Researcher: The target is a thiol:disulfide interchange protein from a gammaproteobacterium, possibly just one domain of it, and the binder is a nanobody.

Target sequence: MKLTRLLCLLILLLTHASLQAADAPENTLRQGLQQLLPGKAPDSITESPLSGVYEVHYGSDIFYVSRDGRYLLQGDLYDLVQKANLTEAKRAVARKVALATVSDADKIIFKGTKTDHIIDVFTDVDCGYCRKLHQQIADYNELGIEIRYLAFPRTGINTESYYKAVSVWCSKDKQTALTRAKQGVKMPRLSCNNTVAEQFALGNQIGVDGTPTLVLADGTVIPGYKPPQELRQLLDEHFAPDRH

Starting nanobody: QVQLQESGGGLVQPGGSLRLSCAASGFTIGLQNLGWFRQAPGKEREFVAASRSRDGSTNYADSVKGRFTISTDNAKNTVYLQMNSLNSGDTAVYYCAAKSLVLSDGLDEKLFFYWGQGTQVTVSS

Predicted complex (target, then binder):
Amino acid sequence: MKLTRLLCLLILLLTHASLQAADAPENTLRQGLQQLLPGKAPDSITESPLSGVYEVHYGSDIFYVSRDGRYLLQGDLYDLVQKANLTEAKRAVARKVALATVSDADKIIFKGTKTDHIIDVFTDVDCGYCRKLHQQIADYNELGIEIRYLAFPRTGINTESYYKAVSVWCSKDKQTALTRAKQGVKMPRLSCNNTVAEQFALGNQIGVDGTPTLVLADGTVIPGYKPPQELRQLLDEHFAPDRH
Amino acid sequence: QVQLQESGGGLVQPGGSLRLSCAASGFTIGLQNLGWFRQAPGKEREFVAASRSRDGSTNYADSVKGRFTISTDNAKNTVYLQMNSLNSGDTAVYYCAAKSLVLSDGLDEKLFFYWGQGTQVTVSS
Repeated sequence: MKLTRLLCLLILLLTHASLQAADAPENTLRQGLQQLLPGKAPDSITESPLSGVYEVHYGSDIFYVSRDGRYLLQGDLYDLVQKANLTEAKRAVARKVALATVSDADKIIFKGTKTDHIIDVFTDVDCGYCRKLHQQIADYNELGIEIRYLAFPRTGINTESYYKAVSVWCSKDKQTALTRAKQGVKMPRLSCNNTVAEQFALGNQIGVDGTPTLVLADGTVIPGYKPPQELRQLLDEHFAPDRH
Repeated sequence: QVQLQESGGGLVQPGGSLRLSCAASGFTIGLQNLGWFRQAPGKEREFVAASRSRDGSTNYADSVKGRFTISTDNAKNTVYLQMNSLNSGDTAVYYCAAKSLVLSDGLDEKLFFYWGQGTQVTVSS
């Protein structure tokens, strides 16, 4: 009886060692990744629907690597049966997580009496289409669209547009300051402890490369300006519930 | 271990030219997007130029566009910055930087993970 139980324990130990050895392909893949991201670890590595191809996540960046770590594939994996962009759906989830690091208190929020949809908008005070969107802010709000602005001075840190953004975000009445800045009104130069540089870095991190950029509640990105009526229709269609 | 080493800085008269070099070791520059940044005394570091590994496309700060050229030599694992028509506003420490081609194409310095120690460029009047 004791010998039989000892043999069973030895068999269990051998099976655990075999399972650990079966994970060796992930180590080979990680060695290949060192050529792409030396000294950096990905957030995750998971199997893709393509046999022998692994999906690698680093923030909202997604790419594919073969099991042996030899081949890199960049692009989108589209499911032709479900008619879904699987890669973009996962980028959207990652953007939503990244955007959650910015509190609502660090955004400049414009809303009406009713909110049906919330969007984050990366904006530059000196951008013509950003100014056009803002001229229509009441129309968006009347349609139940709440606009939450994040700073994205396209010229980068330590530029005139950046300093204007800091002055707006450091104002006591940020909504009025933003409206005046977007009208071209000369504003006092203000400074304070603020998150404008971090908001700009976040925009770059999630792939914002122009303004305005609209980010929906699920992390989906709409590049560029959309008129209030068109945006409302798009939001209603995008978030329409499936009936089950 | 990843290293980027800049060279070719120095003192130059206004209107002059310099060519900066950045030798890479510990990775292959062909798998990286490459950039040059600069920092003038008392100022924050700013973007100068970038080269995208995927297609060789380039991007320049407005202040240097038409005067500076970024290029690469994959066989030497080296990136260059040719700087022409230099003026006093170009006086700075110049840094070579890299990020993986799999990351976002944004040009913010926080997206670049690998940095050289810098080389001084001084444009004297």

Where is the site?

Modeller: The structures and binding effects here are all computed predictions, not measurements. Numbering runs sequentially along each chain, without an antibody scheme. The nanobody's CDR1 lies by target Gln35, Leu36 and Pro38. Its CDR3 covers a hydrophobic patch of Leu36, Leu37, Phe63 and Leu72, and reaches past Asp61 to a helix bearing Phe200, Asn204 and Gln205.

Researcher: What happens with F27D, S100H, L111Q and F113L together?

Modeller: That mutant is predicted to bind much more weakly. Originally, binder Phe27 rests on target Pro38, Ser100 hydrogen-bonds to Leu36's backbone, Leu111 meets the helix, and Phe113 lies against Lys40 and Tyr58. The mutant has no reliable placement, so no swap can be singled out.

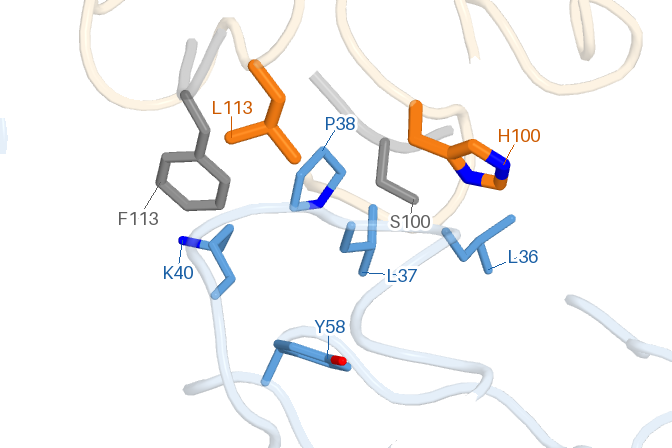
F113L and S100H near target Leu36, Leu37, Pro38, Lys40 and Tyr58, with old side chains gray, new ones orange and target residues blue. In every panel, a dashed line is a polar contact in that particular model; the discussion ignores those that don't recur across predictions.

Researcher: And L101N with Y114W?

Modeller: Predicted binding is much weaker, with no dependable pose. Binder Leu101 only grazes target Leu72 and Gln74, whereas Tyr114 stacks against Pro38 and hydrogen-bonds to its backbone. Tryptophan lacks tyrosine's hydroxyl, which could matter, but either swap may be responsible.

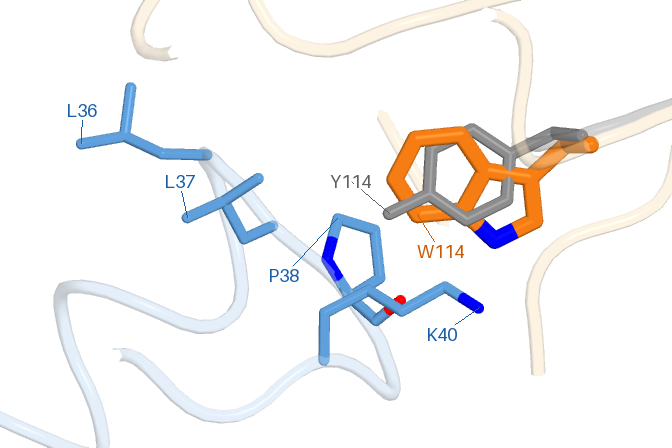
Y114W laid onto the earlier pose, beside target Leu36, Leu37, Pro38 and Lys40.

Researcher: How about Q32M with G106Y?

Modeller: The pair is predicted to bind more weakly. Binder residue 32 trades a hydrogen bond to target Leu36's backbone for contact with Pro38. Where Gly106 just brushes Asn204, tyrosine bonds to Gly207's backbone and touches Asp209, while binder Asp108 loses Asn204. The larger residue may shift the loop.

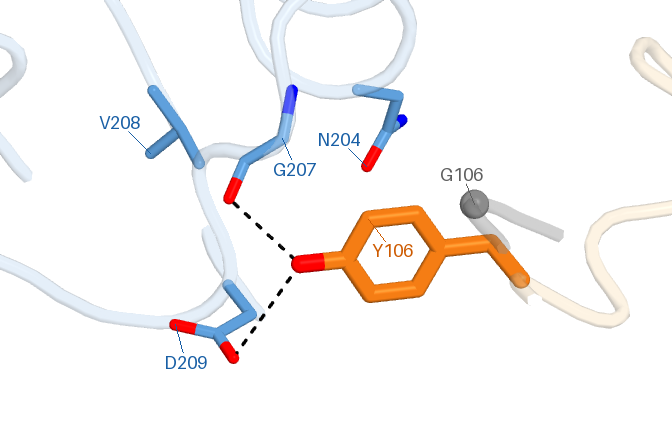
G106Y beside target Asn204, Gly207, Val208 and Asp209.

Researcher: What does Q32R do alone?

Modeller: It is predicted to bind much more weakly. Binder Gln32 bonds to target Leu36's backbone, but with arginine the complex has no trustworthy arrangement. A long, charged side chain probably fits poorly beside nonpolar Leu36 and Pro38.

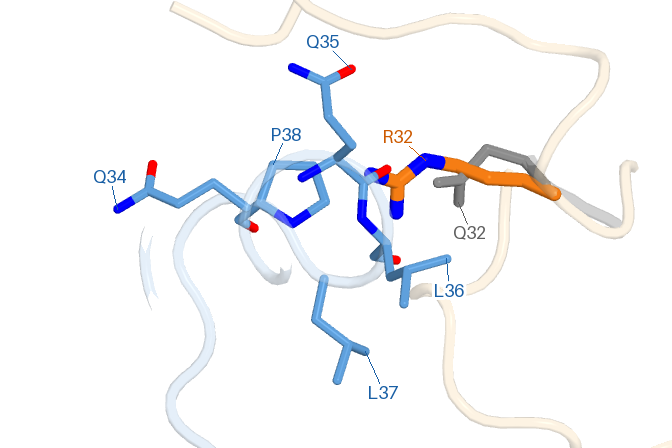
Q32R laid onto the earlier pose, beside target Gln34, Gln35, Leu36, Leu37 and Pro38.

Researcher: And D108E?

Modeller: Binding is predicted to weaken. Binder Asp108 sits against target Phe200 and Asn204. Glutamate keeps only Phe200, and binder Leu111 loses Gln205. The charge is unchanged, so the extra methylene seems to spoil the fit along the helix.

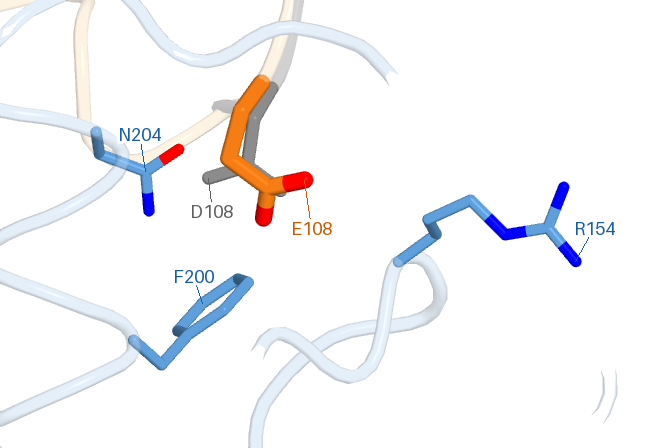
D108E near target Arg154, Phe200 and Asn204, with the old binder laid onto the new pose.

Researcher: What about Q32M by itself?

Modeller: This mutant is predicted to bind more tightly and becomes the working design. The binder gives up its bond from residue 32 to target Leu36, and methionine settles against Pro38. A flexible, nonpolar side chain plausibly suits the proline ring. This also points to G106Y as the liability in the earlier pair.

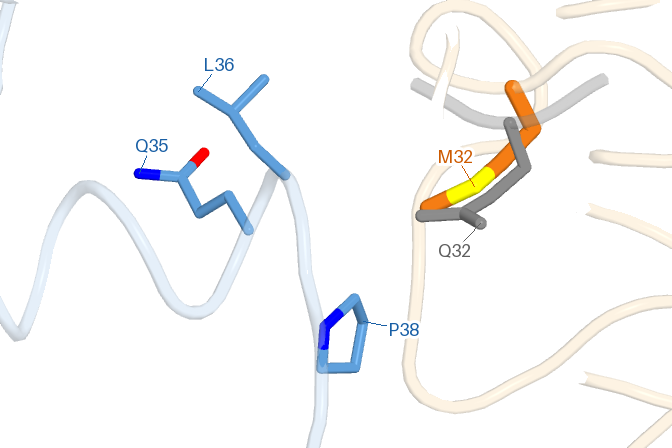
Q32M beside target Gln35, Leu36 and Pro38.

Researcher: On that background, what of F27L, D105N, D108E and F113R?

Modeller: They give much weaker predicted binding and no credible pose. In the working design, binder Phe27 skims target Pro38, Asp105 has no lasting contact, and Asp108 and Phe113 keep their original partners. D108E is already suspect, and Arg113 might be repelled by target Lys40, but their effects are not separated.

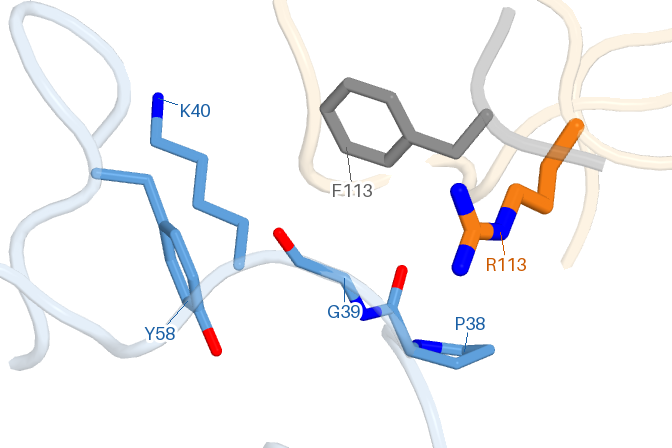
F113R near target Pro38, Gly39, Lys40 and Tyr58.

Researcher: And M32Q, L34F, F112Y and F113H?

Modeller: This combination is predicted to bind much more weakly, and its placement is uncertain. It undoes the methionine at target Pro38 and puts a more polar ring where Phe113 meets Lys40 and Tyr58. Binder Leu34 and Phe112 have no consistent target contact, so those swaps might act through the nanobody's own structure.

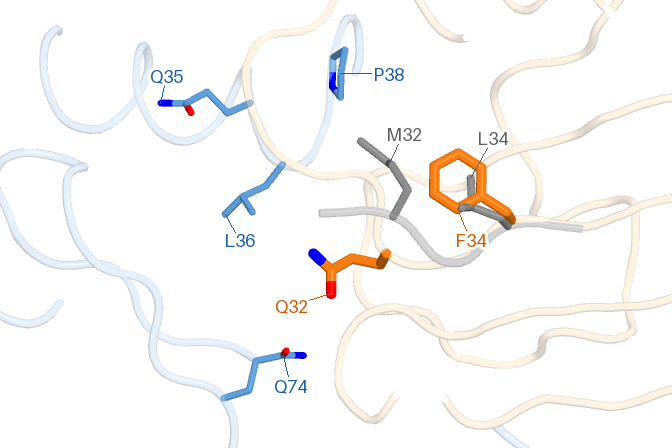
M32Q and L34F laid onto the earlier pose, near target Gln35, Leu36, Pro38 and Gln74.

Researcher: How does Y114M fare?

Modeller: It is predicted to bind more weakly. Methionine still touches target Pro38 but loses tyrosine's hydrogen bond to its backbone. Binder Phe113 moves from Tyr58 toward Leu37 and Pro38, and Val102 loses Leu37. Tyrosine's ring and hydroxyl together appear to hold this region in place.

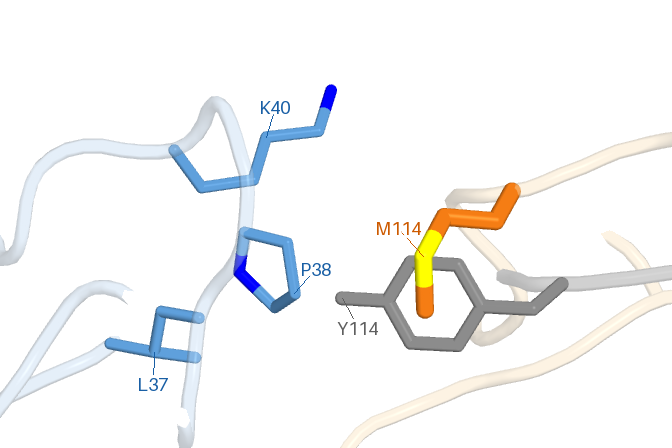
Y114M beside target Leu37, Pro38 and Lys40.

Researcher: What about D105M with D108E?

Modeller: The prediction is much weaker binding. Binder residue 105 goes from no regular contact to a glancing one with target Asp209. Glu108 loses aspartate's contact with Phe200 and only skims Asn204. That echoes the earlier glutamate result, though methionine may add to the loss.

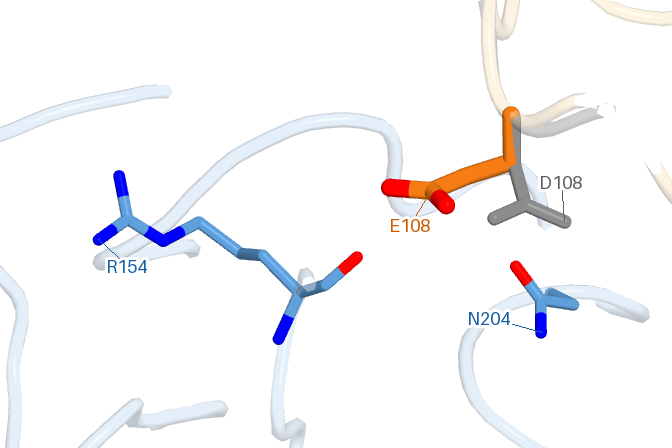
D108E near target Arg154 and Asn204, with the old binder laid onto the new pose.

Researcher: Take L101I, D108N, K110E and L111K together.

Modeller: That mutant is predicted to bind more tightly, and all four swaps enter the working design. Where binder Leu111 simply touches target Asn204, lysine forms a salt bridge with Asp61 and bonds to Gln205's backbone. Asn108, similar in size to aspartate but neutral, adds a hydrogen bond to Asn204. Ile101 keeps the backbone bond to Gln74 and meets Leu72, while residue 110, previously uninvolved, brushes the helix. Binder Ser104 loses its bond to Asn204's backbone. The new polar pairings are a plausible explanation, but no swap is isolated.

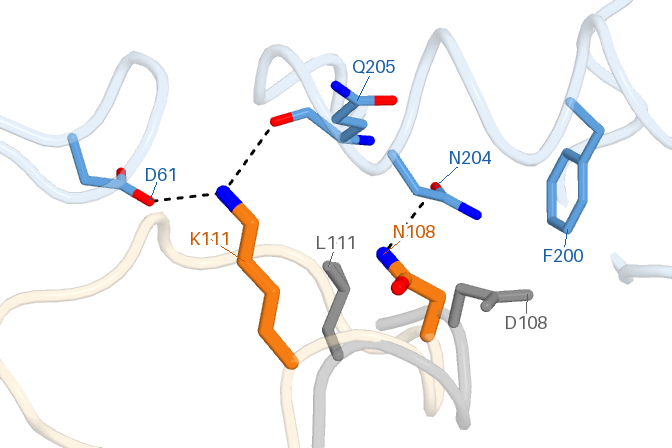
D108N and L111K with target Asp61, Phe200, Asn204 and Gln205.

Researcher: And L31I with Y114S?

Modeller: Predicted binding is weaker. Binder Ile31 keeps leucine's contacts with target Gln35 and Leu36, but little Ser114 loses both tyrosine's stacking and its bond at Pro38. Binder Phe113 shifts from Lys40 to Pro38, and Ser100 loses Leu37. Given Y114M, the missing tyrosine is the likelier cause.

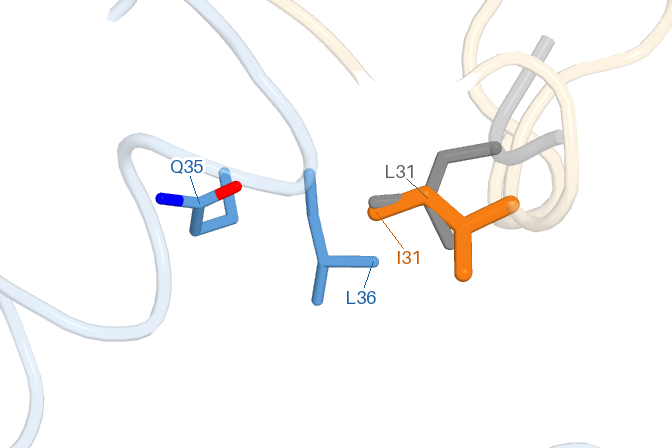
L31I beside target Gln35 and Leu36.

Researcher: What do D105G and F113Y do?

Modeller: The pair is predicted to bind more tightly and joins the working design. Binder Tyr113 keeps the contacts that phenylalanine by now makes with target Leu37 and Lys40. Asp105 grazes Asp209, while glycine lies lightly along Asn204, Gly207, Val208 and Asp209. Binder Gly106 gains a backbone-to-backbone bond with Val208, and Ser104 another bond to Asp61. Removing a negative side chain near Asp209 may let the loop approach, although tyrosine could contribute too.

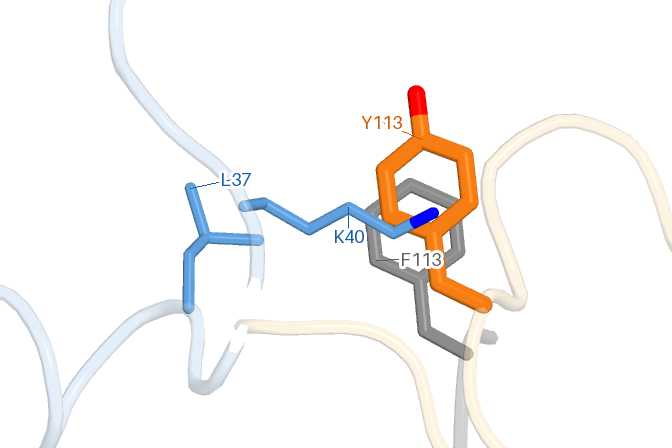
F113Y beside target Leu37 and Lys40.

Researcher: How about F27P, I101Y, G106S and Y114P?

Modeller: This mutant is predicted to bind much more weakly, with no reliable pose. Binder Phe27 only skims target Pro38, but the others all make hydrogen bonds: Ile101 to Gln74, Gly106 to Val208 and Tyr114 to Pro38. Prolines restrict the backbone, and side chains added or enlarged at 106 and 101 might crowd it. The cause is unresolved.

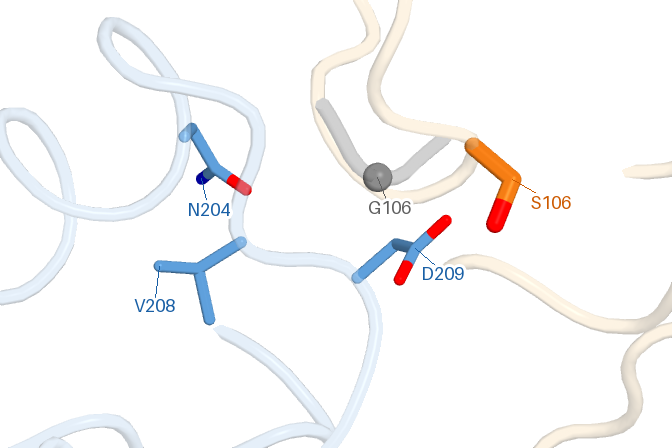
G106S near target Asn204, Val208 and Asp209.

Researcher: And F27M, L31V, E110D and Y114L?

Modeller: Much weaker binding is predicted. Binder Met27, like phenylalanine, makes only faint contact. The shorter Val31 loses target Gln35, Asp110 loses Asn204 and Gln205, and Leu114 touches Pro38 without the hydrogen bond. Elsewhere, binder Leu103 gains Tyr58, but the Gly106 bond to Val208 disappears and Ser100 and Asn108 each lose a partner. Several losses probably add up.

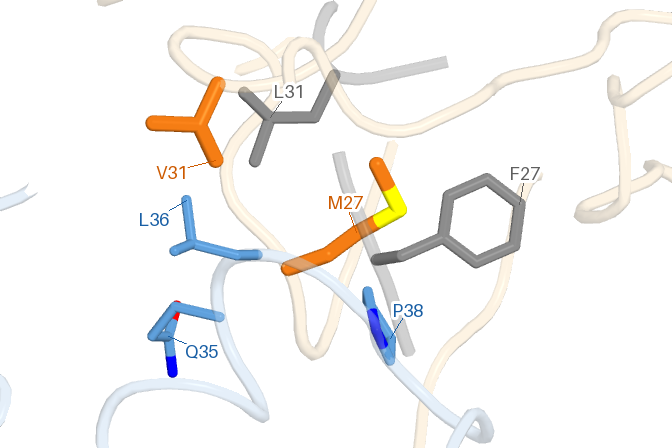
L31V and F27M beside target Gln35, Leu36 and Pro38.

Researcher: Which design comes out best?

Modeller: The one carrying Q32M, L101I, D105G, D108N, K110E, L111K and F113Y. It is predicted to bind much more tightly than the starting nanobody, with a confidently modelled interface.

Final nanobody: QVQLQESGGGLVQPGGSLRLSCAASGFTIGLMNLGWFRQAPGKEREFVAASRSRDGSTNYADSVKGRFTISTDNAKNTVYLQMNSLNSGDTAVYYCAAKSIVLSGGLNEEKFYYWGQGTQVTVSS

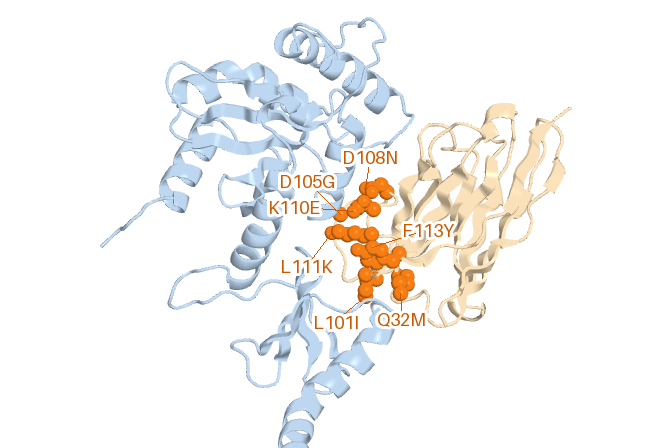
The whole final complex, with the target pale blue, the binder pale orange and side chains that differ from the start as orange spheres.

Researcher: So what does this target want from a binder?

Modeller: The predictions favor nonpolar cover for target Leu36 and Leu37, supplied by binder Leu31, Val102 and Leu103, with Ser100 bonding to Leu36's backbone. Positions 102 and 103 are never varied, so their role is inferred from contacts. At target Pro38, they favor Tyr114, offering both a ring and a hydroxyl. Methionine is preferred at binder position 32, although its Pro38 contact is not evident in the final model. Phenylalanine or tyrosine suits 113, beside target Lys40.

Around target Asp61, Asn204 and Gln205, they favor polar partners: binder Ser104, Asn108, Glu110 and Lys111. Glycines at 105 and 106 appear to let the loop reach target Val208. Most of these preferences rest on grouped swaps or contacts alone. The clearest things to avoid are arginine at 32, glutamate at 108 and losing Tyr114, and probably also bulk at 106.